# Nanobody substitutions against a Chloroflexota carrier domain-containing protein

The target is a carrier domain-containing protein from Chloroflexota, possibly just one domain of it.

Target sequence: MPSQIDQPLVEEIQALLADAMKVPIEMVTADLTFGDLPQWDSLGHMEILMRLEEKYGVEVNAETIARLVSIPEILQFLKENEHE

Starting nanobody, numbered sequentially rather than by an antibody scheme: DVQLVESGGGSVQAGGSLRLSCAASGKLDSDAVRGWFRQAPGKEREGVAAGSLSSPDTYYADSVKGRFTVSLDNAENTVYLQMNSLKPEDTALYYCAAFQLRRVGPNEPELTDYWGQGTQVTVSS

Here is the predicted structure of the unmutated complex.
Amino acid sequence: MPSQIDQPLVEEIQALLADAMKVPIEMVTADLTFGDLPQWDSLGHMEILMRLEEKYGVEVNAETIARLVSIPEILQFLKENEHE
Amino acid sequence: DVQLVESGGGSVQAGGSLRLSCAASGKLDSDAVRGWFRQAPGKEREGVAAGSLSSPDTYYADSVKGRFTVSLDNAENTVYLQMNSLKPEDTALYYCAAFQLRRVGPNEPELTDYWGQGTQVTVSS
């Protein structure tokens, strides 16, 4: 179970991913990574990143495309960039 | 190795239209993402639109939905951005990009990315 401090943000990220991939929220587990679902392919990944950019100000570039491939990595990146 | 070359930028009045083109000089997989990014003066680069040959789906930034359309032409190895109802805030340097993200092991993605040099779009009021 994620930390109680992190739980609201984890749930927010899970909701964003489910909406971007057009899958039920229960399919977006906390350990989900790029390629685990057919909907999280390269194009789905770009949709997720563009939504992260709009919601959290994440810059989309080669570093973030390659790094932000799981909920833990997204969470860690957002915590490092405290401008949320 | 793939090179991307943009064309079609220019100056237009608000409400006008432009069509950007991006030709690729090499083979990209059908599931490679082909997209457009833009950077306005004093702002960070942002995603605009994306698609691929392997999917009918296209994605757009909220600020351009309903006004911009991305399309791909496999025969010419080219991606287009049709920009309608242009606004001064659309003024930016527009980059095309292509991405191939592969899972090369458990939790090990590999990114291959290509970027064009950019083409200027200027929209005056």

All structures and binding effects here are computed estimates, and none has been tested by experiment.

## Trial 1

Q: Binder Tyr59, in CDR2, rests against target Leu43 and Glu47. What does Y59I do?

A: It is predicted to be advantageous, and this design becomes the current lead. Ile59 meets target Met46, Glu47 and Met50. A compact aliphatic side chain probably suits this methionine-rich helical surface better than a phenol ring.

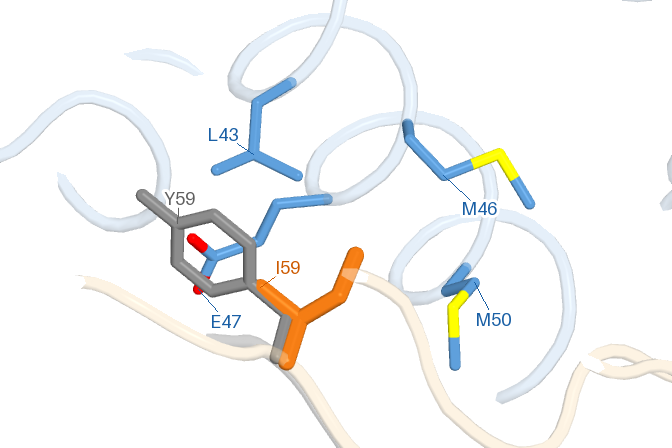
Y59I beside target Leu43, Met46, Glu47 and Met50, with the old side chain gray, the new one orange and target residues blue. Each close-up shows one of several predicted models, with close polar atoms joined by dashes; only those that persist from model to model count as bonds in the text.

## Trial 2

Q: In CDR3, Leu101 contacts target Phe34 and His45 and makes a backbone hydrogen bond to Ser42. How does L101S fare?

A: The prediction is severely damaging. Ser101 hydrogen-bonds to target Ser42 but leaves both rings, while the loop also loses its salt bridge to target Asp36 and contacts with Ala66 and Val69. Leucine's nonpolar bulk may anchor CDR3.

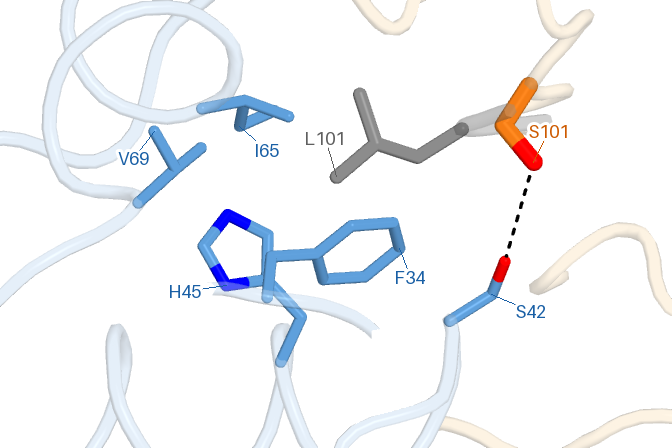
L101S with target Phe34, Ser42, His45, Ile65 and Val69.

## Trial 3

Q: CDR1 Asp31 grazes target Ser42. In CDR3, Phe99 lies against target Met46 and Ile65, and Arg103 forms a salt bridge with target Asp36. What follows from D31N, F99R and R103P together?

A: The combination is predicted to be severely damaging, and no reliable binding arrangement emerges. Placing charge on a hydrophobic patch and removing a salt bridge are both plausible causes, but their effects cannot be separated.

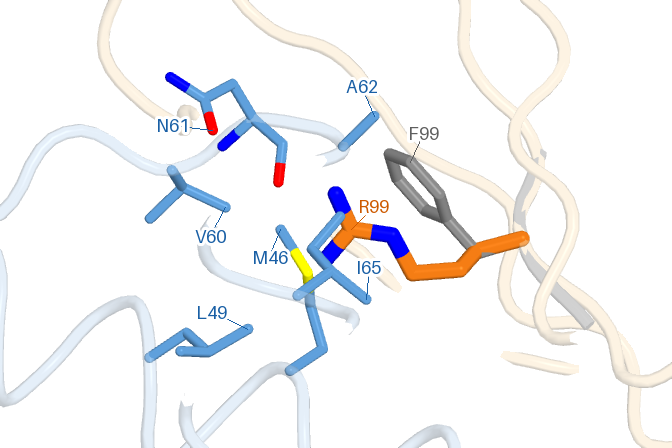
F99R, overlaid on the earlier design's pose, with target Met46, Leu49, Val60, Asn61, Ala62 and Ile65.

## Trial 4

Q: CDR3 Leu111 sits against target Ala62, Ile65 and Ala66. What happens with L111M?

A: This substitution is predicted to be damaging. Met111 retains target Ala62 and Ile65 but not Ala66. Branched leucine may match this helical surface better than a more flexible, unbranched chain.

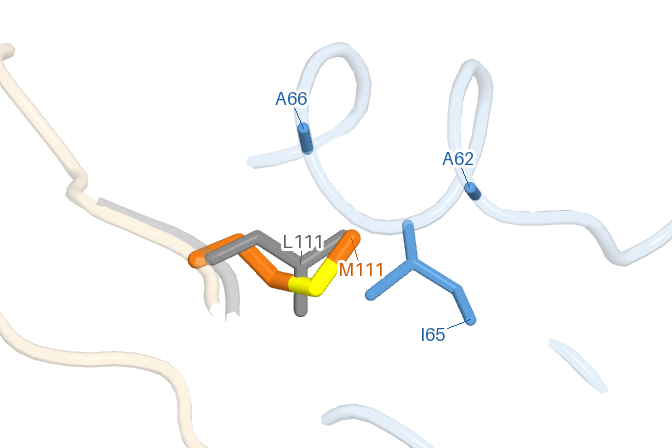
L111M against target Ala62, Ile65 and Ala66.

## Trial 5

Q: CDR1 Val33 contacts target Ser42, Leu43 and Met46, while CDR3 Gln100 and Asp113 skim target Ser42 and Ala62, respectively. What do V33H, Q100S and D113L do together?

A: They are predicted to be highly damaging. His33 gains a hydrogen bond to target Ser42 but loses Met46, Ser100 stays peripheral, and Leu113 settles against target Ala62. Binder Phe99 also loses target Ile65. Disturbed hydrophobic packing may outweigh the gains, though no single substitution can be blamed.

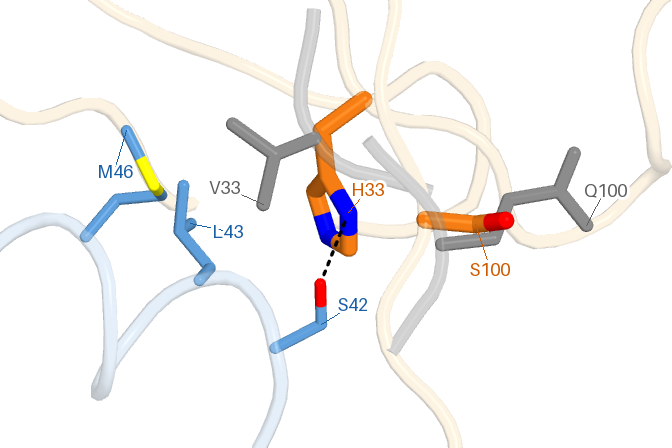
V33H and Q100S near target Ser42, Leu43 and Met46.

## Trial 6

Q: Binder Ile59 contacts target Met46, Glu47 and Met50; CDR1 Asp31 and CDR3 Asn107 only brush target Ser42 and Thr33, respectively. How do D31N, I59Y and N107R fare?

A: The set is expected to be severely damaging, and the binder cannot be placed with confidence. Restoring tyrosine undoes the first trial's gain and probably contributes, but the other substitutions may too.

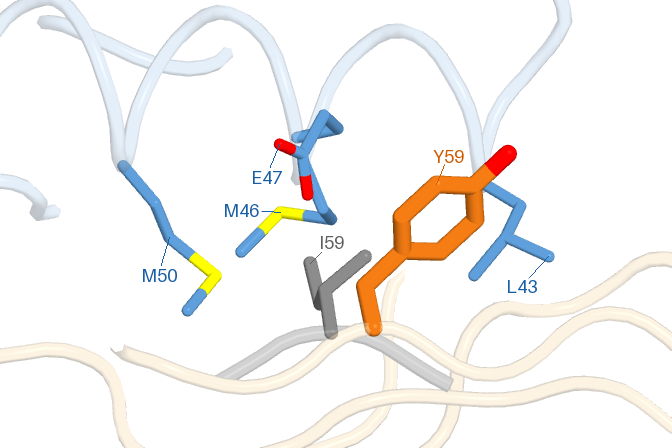
I59Y with target Leu43, Met46, Glu47 and Met50.

## Trial 7

Q: CDR2 Asp57 makes only glancing contact with target Leu43. What is the effect of D57T?

A: It is predicted to be tolerated, with no clear gain, so the current lead stands. Thr57 is equally marginal, suggesting that this charge matters little.

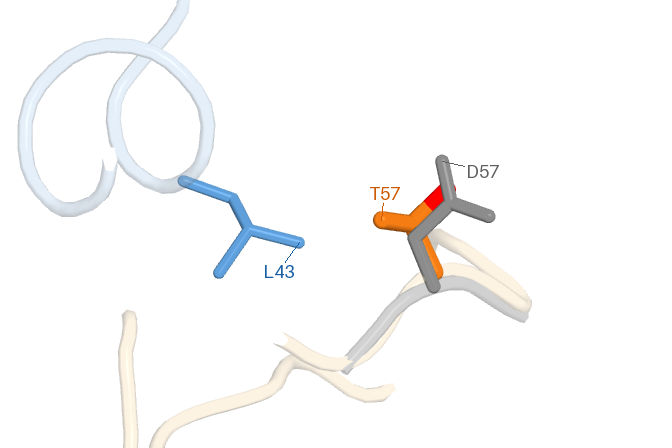
D57T near target Leu43.

## Trial 8

Q: Binder Leu101 lies against target Phe34 and His45, with a backbone hydrogen bond to Ser42. What about L101F?

A: A damaging effect is predicted. Phe101 keeps both ring contacts without the hydrogen bond, and other contacts shift: binder Phe37 loses target Met46, while binder Arg103 bonds to the backbone of target Phe34. The larger, flat side chain may fit less comfortably than leucine.

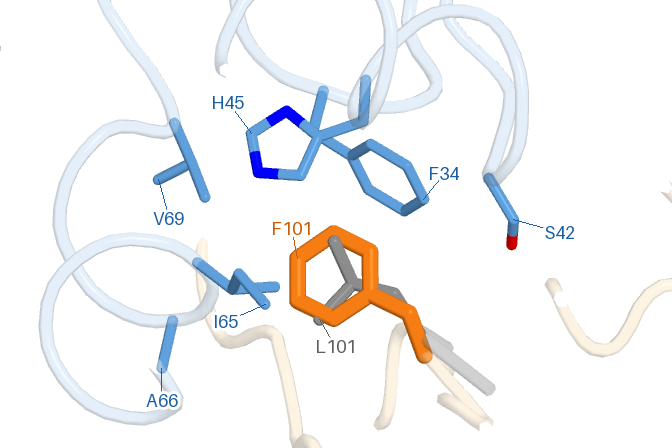
L101F among target Phe34, Ser42, His45, Ile65, Ala66 and Val69.

## Trial 9

Q: Binder Asp31 scarcely reaches target Ser42. What does D31T change?

A: Predicted binding is about the same, so the substitution is tolerated but not retained. Thr31 also stays at the margin, which probably explains the indifference.

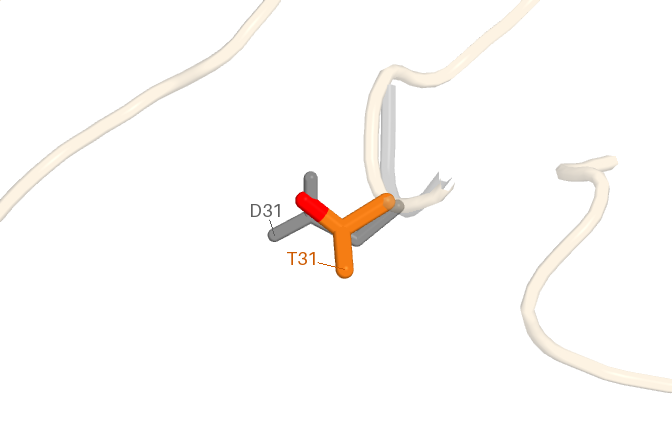
D31T, with no target residue close enough to draw.

## Trial 10

Q: CDR3 Pro109 rests on target Val69. How does P109V fare?

A: Predicted to be advantageous, it joins Y59I in the current lead. Val109 reaches target Phe34 as well as Val69; binder Ile59 adds target Leu43, and binder Leu101 adds target Ile65. This hydrophobic coverage seems to outweigh the loss of binder Leu101's backbone hydrogen bond and of contacts from binder Phe37 and Leu111 to target Met46 and Ala66, respectively.

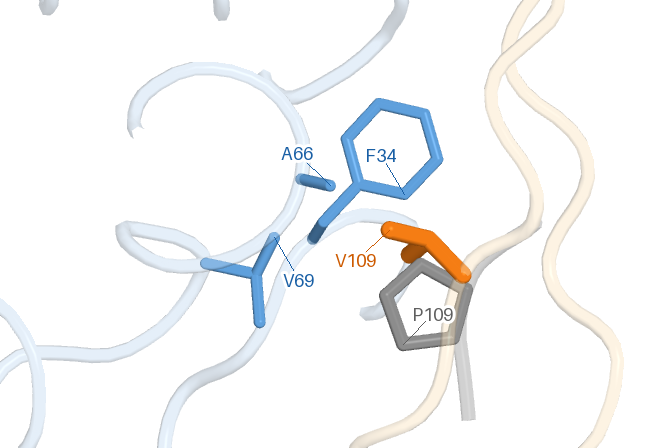
P109V beside target Phe34, Ala66 and Val69.

## Trial 11

Q: CDR2 Ser52 sits against target Leu43. What follows from S52D?

A: The change is predicted to be damaging. Asp52 hardly contacts that leucine, and a carboxylate is probably costly beside a nonpolar side chain that cannot replace its bonds to water.

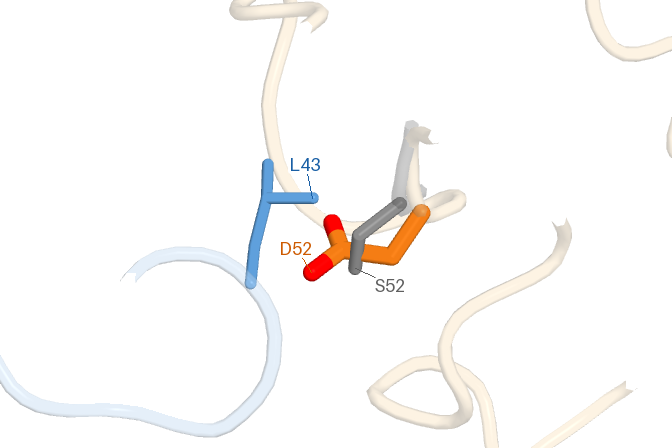
S52D near target Leu43.

## Trial 12

Q: Binder Asp57 grazes target Leu43, and binder Leu101 contacts target Phe34, His45 and Ile65. Binder Arg103 hydrogen-bonds to target Thr33 and pairs with Asp36. What do D57Y, L101A and R103L do?

A: Together they are predicted to be severely damaging. Tyr57 remains peripheral, Ala101 keeps only target Phe34, and Leu103 has no lasting contact. The CDR3 losses are the likely cause, consistent with L101S, although neither is isolated here.

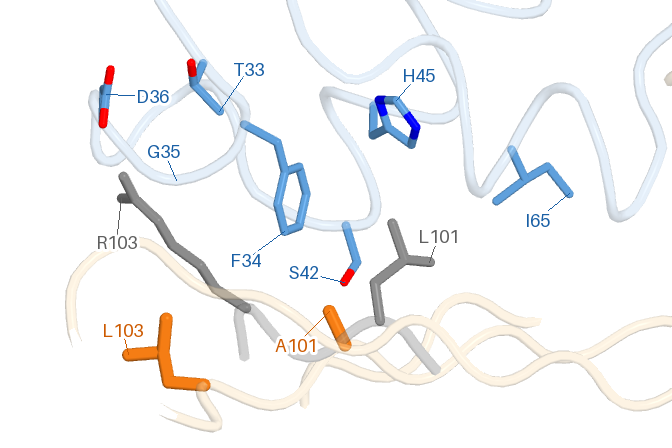
L101A and R103L with target Thr33, Phe34, Gly35, Asp36, Ser42, His45 and Ile65.

## Trial 13

Q: Binder Val33 nestles against target Ser42, Leu43 and Met46. What happens with V33E?

A: It is expected to be damaging. Glu33 touches the same residues, so contacts alone do not explain the result. Partly burying a negative charge against an already acidic target may be the cost.

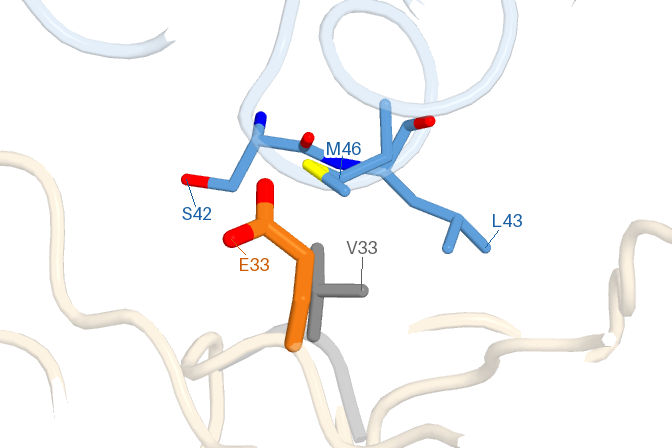
V33E against target Ser42, Leu43 and Met46.

## Trial 14

Q: CDR2 Ser55 lightly brushes target Leu43. What is the effect of S55G?

A: Glycine is predicted to be tolerated, and the current lead is unchanged. Gly55 makes no persistent target contact, suggesting that serine contributes little.

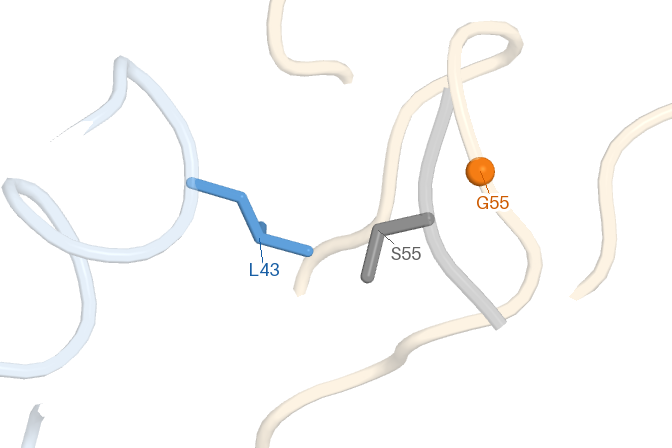
S55G near target Leu43.

## Trial 15

Q: Binder Ser52 contacts target Leu43. How does S52A fare?

A: The prediction is neutral: alanine is tolerated but not adopted. Like aspartate, it only skims that leucine, so the penalty for S52D more likely reflects charge than weakened contact.

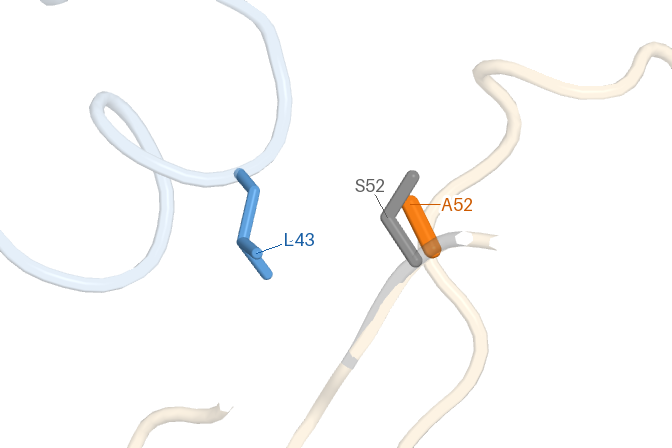
S52A beside target Leu43.

## Trial 16

Q: Binder Ser52 touches target Leu43, while CDR3 Arg102 and Pro106 have no stable target partners. What comes of S52M, R102E and P106R?

A: The combination is predicted to be advantageous, and all three enter the current lead. Met52 lies against target Leu43, and Glu102 remains unengaged. Arg106 forms a salt bridge with target Asp36 and hydrogen bonds with target Thr33 and the backbone of target Asp31. This polar network is a plausible source of the gain, but P106R is never tried alone.

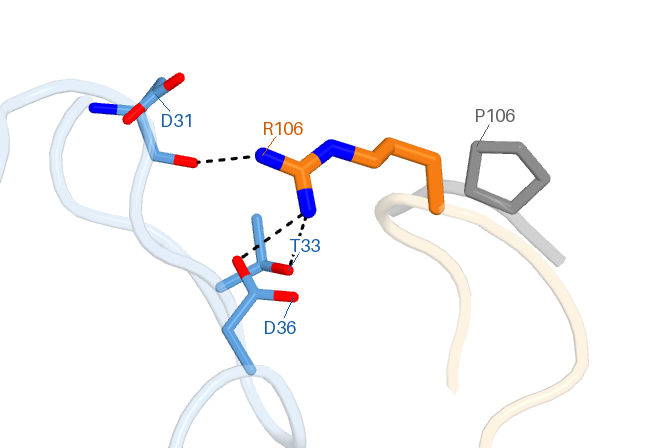
P106R with target Asp31, Thr33 and Asp36.

## Trial 17

Q: The binder's own Asp31 grazes target Ser42. What does D31N do by itself?

A: It is predicted to be tolerated, without benefit, and is not kept. Asn31 remains at the edge, which points toward the accompanying substitutions as the trouble in trials 3 and 6.

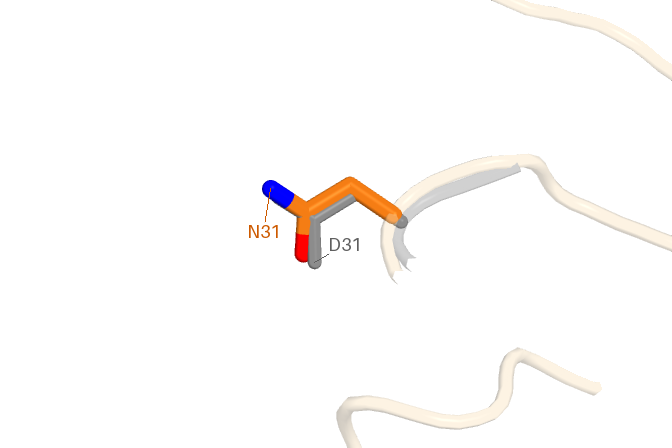
Binder D31N, with no target residue near enough to show.

## Trial 18

Q: CDR3 Asn107 has faint contact with target Thr33, Val69 and Ser70. What about N107L?

A: Leucine is expected to be tolerated, leaving the current lead in place. Leu107 settles on target Thr33 while binder Arg106 loses a hydrogen bond to that residue, so gain and loss may cancel.

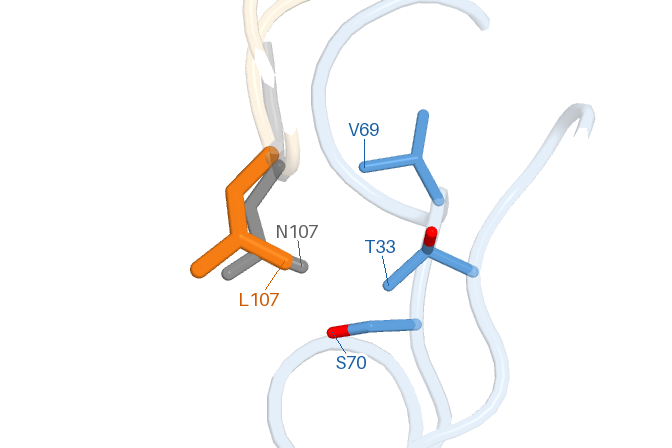
N107L near target Thr33, Val69 and Ser70.

## Trial 19

Q: Binder Leu111 now contacts target Ala62 and Ile65. How does L111F fare?

A: It is predicted to be severely damaging. Phe111 keeps both partners and adds target Ala66, so the contacts offer no explanation. Taken with L111M, the result suggests that leucine's shape matters more than extra reach.

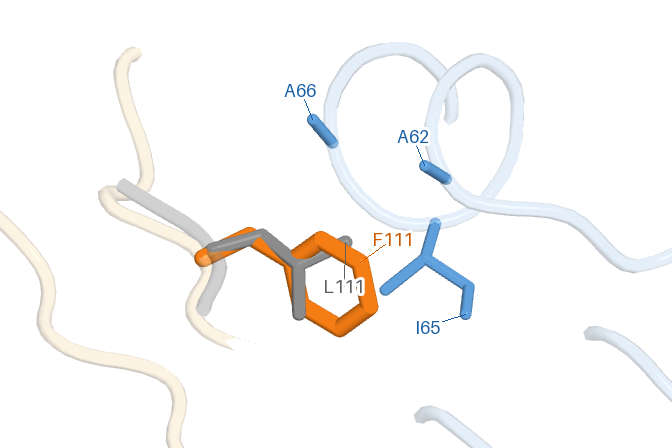
L111F against target Ala62, Ile65 and Ala66.

## The final design and what the target favors

The best design comes from trial 16 and carries S52M, Y59I, R102E, P106R and P109V. Its predicted binding is far better than the starting nanobody's, and its interface is modeled with confidence.

Final sequence: DVQLVESGGGSVQAGGSLRLSCAASGKLDSDAVRGWFRQAPGKEREGVAAGMLSSPDTIYADSVKGRFTVSLDNAENTVYLQMNSLKPEDTALYYCAAFQLERVGRNEVELTDYWGQGTQVTVSS

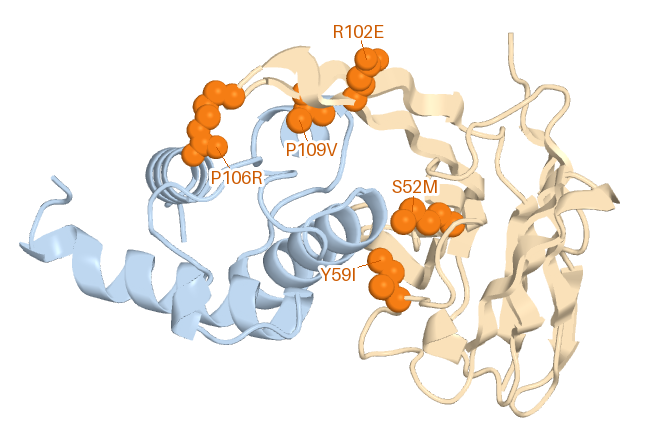
The final complex, with the target pale blue, the binder pale orange and side chains that differ from the start as orange spheres.

The predictions favor a closely fitted hydrophobic center. Binder Val33 and Ile59 cover the target helix around Leu43 and Met46, and binder Phe99 spans target Met46 and Ile65. Binder Leu101 and Val109 share target Phe34, while binder Leu111 meets target Ala62 and Ile65. Branched aliphatic side chains fare best among those tried at binder positions 33, 59, 101, 109 and 111.

Beside this center, the favored design has arginines at binder positions 103 and 106, offering positive charge and hydrogen bonds to the target loop around Thr33 and Asp36. Support for them, as for Phe99, comes only from contacts and combined substitutions.

Peripheral binder positions 31, 55, 57 and 107 accept the single substitutions tried. The predictions argue against acidic side chains at binder positions 33 and 52, a small residue at 101, methionine at 111, and phenylalanine in place of either Leu101 or Leu111.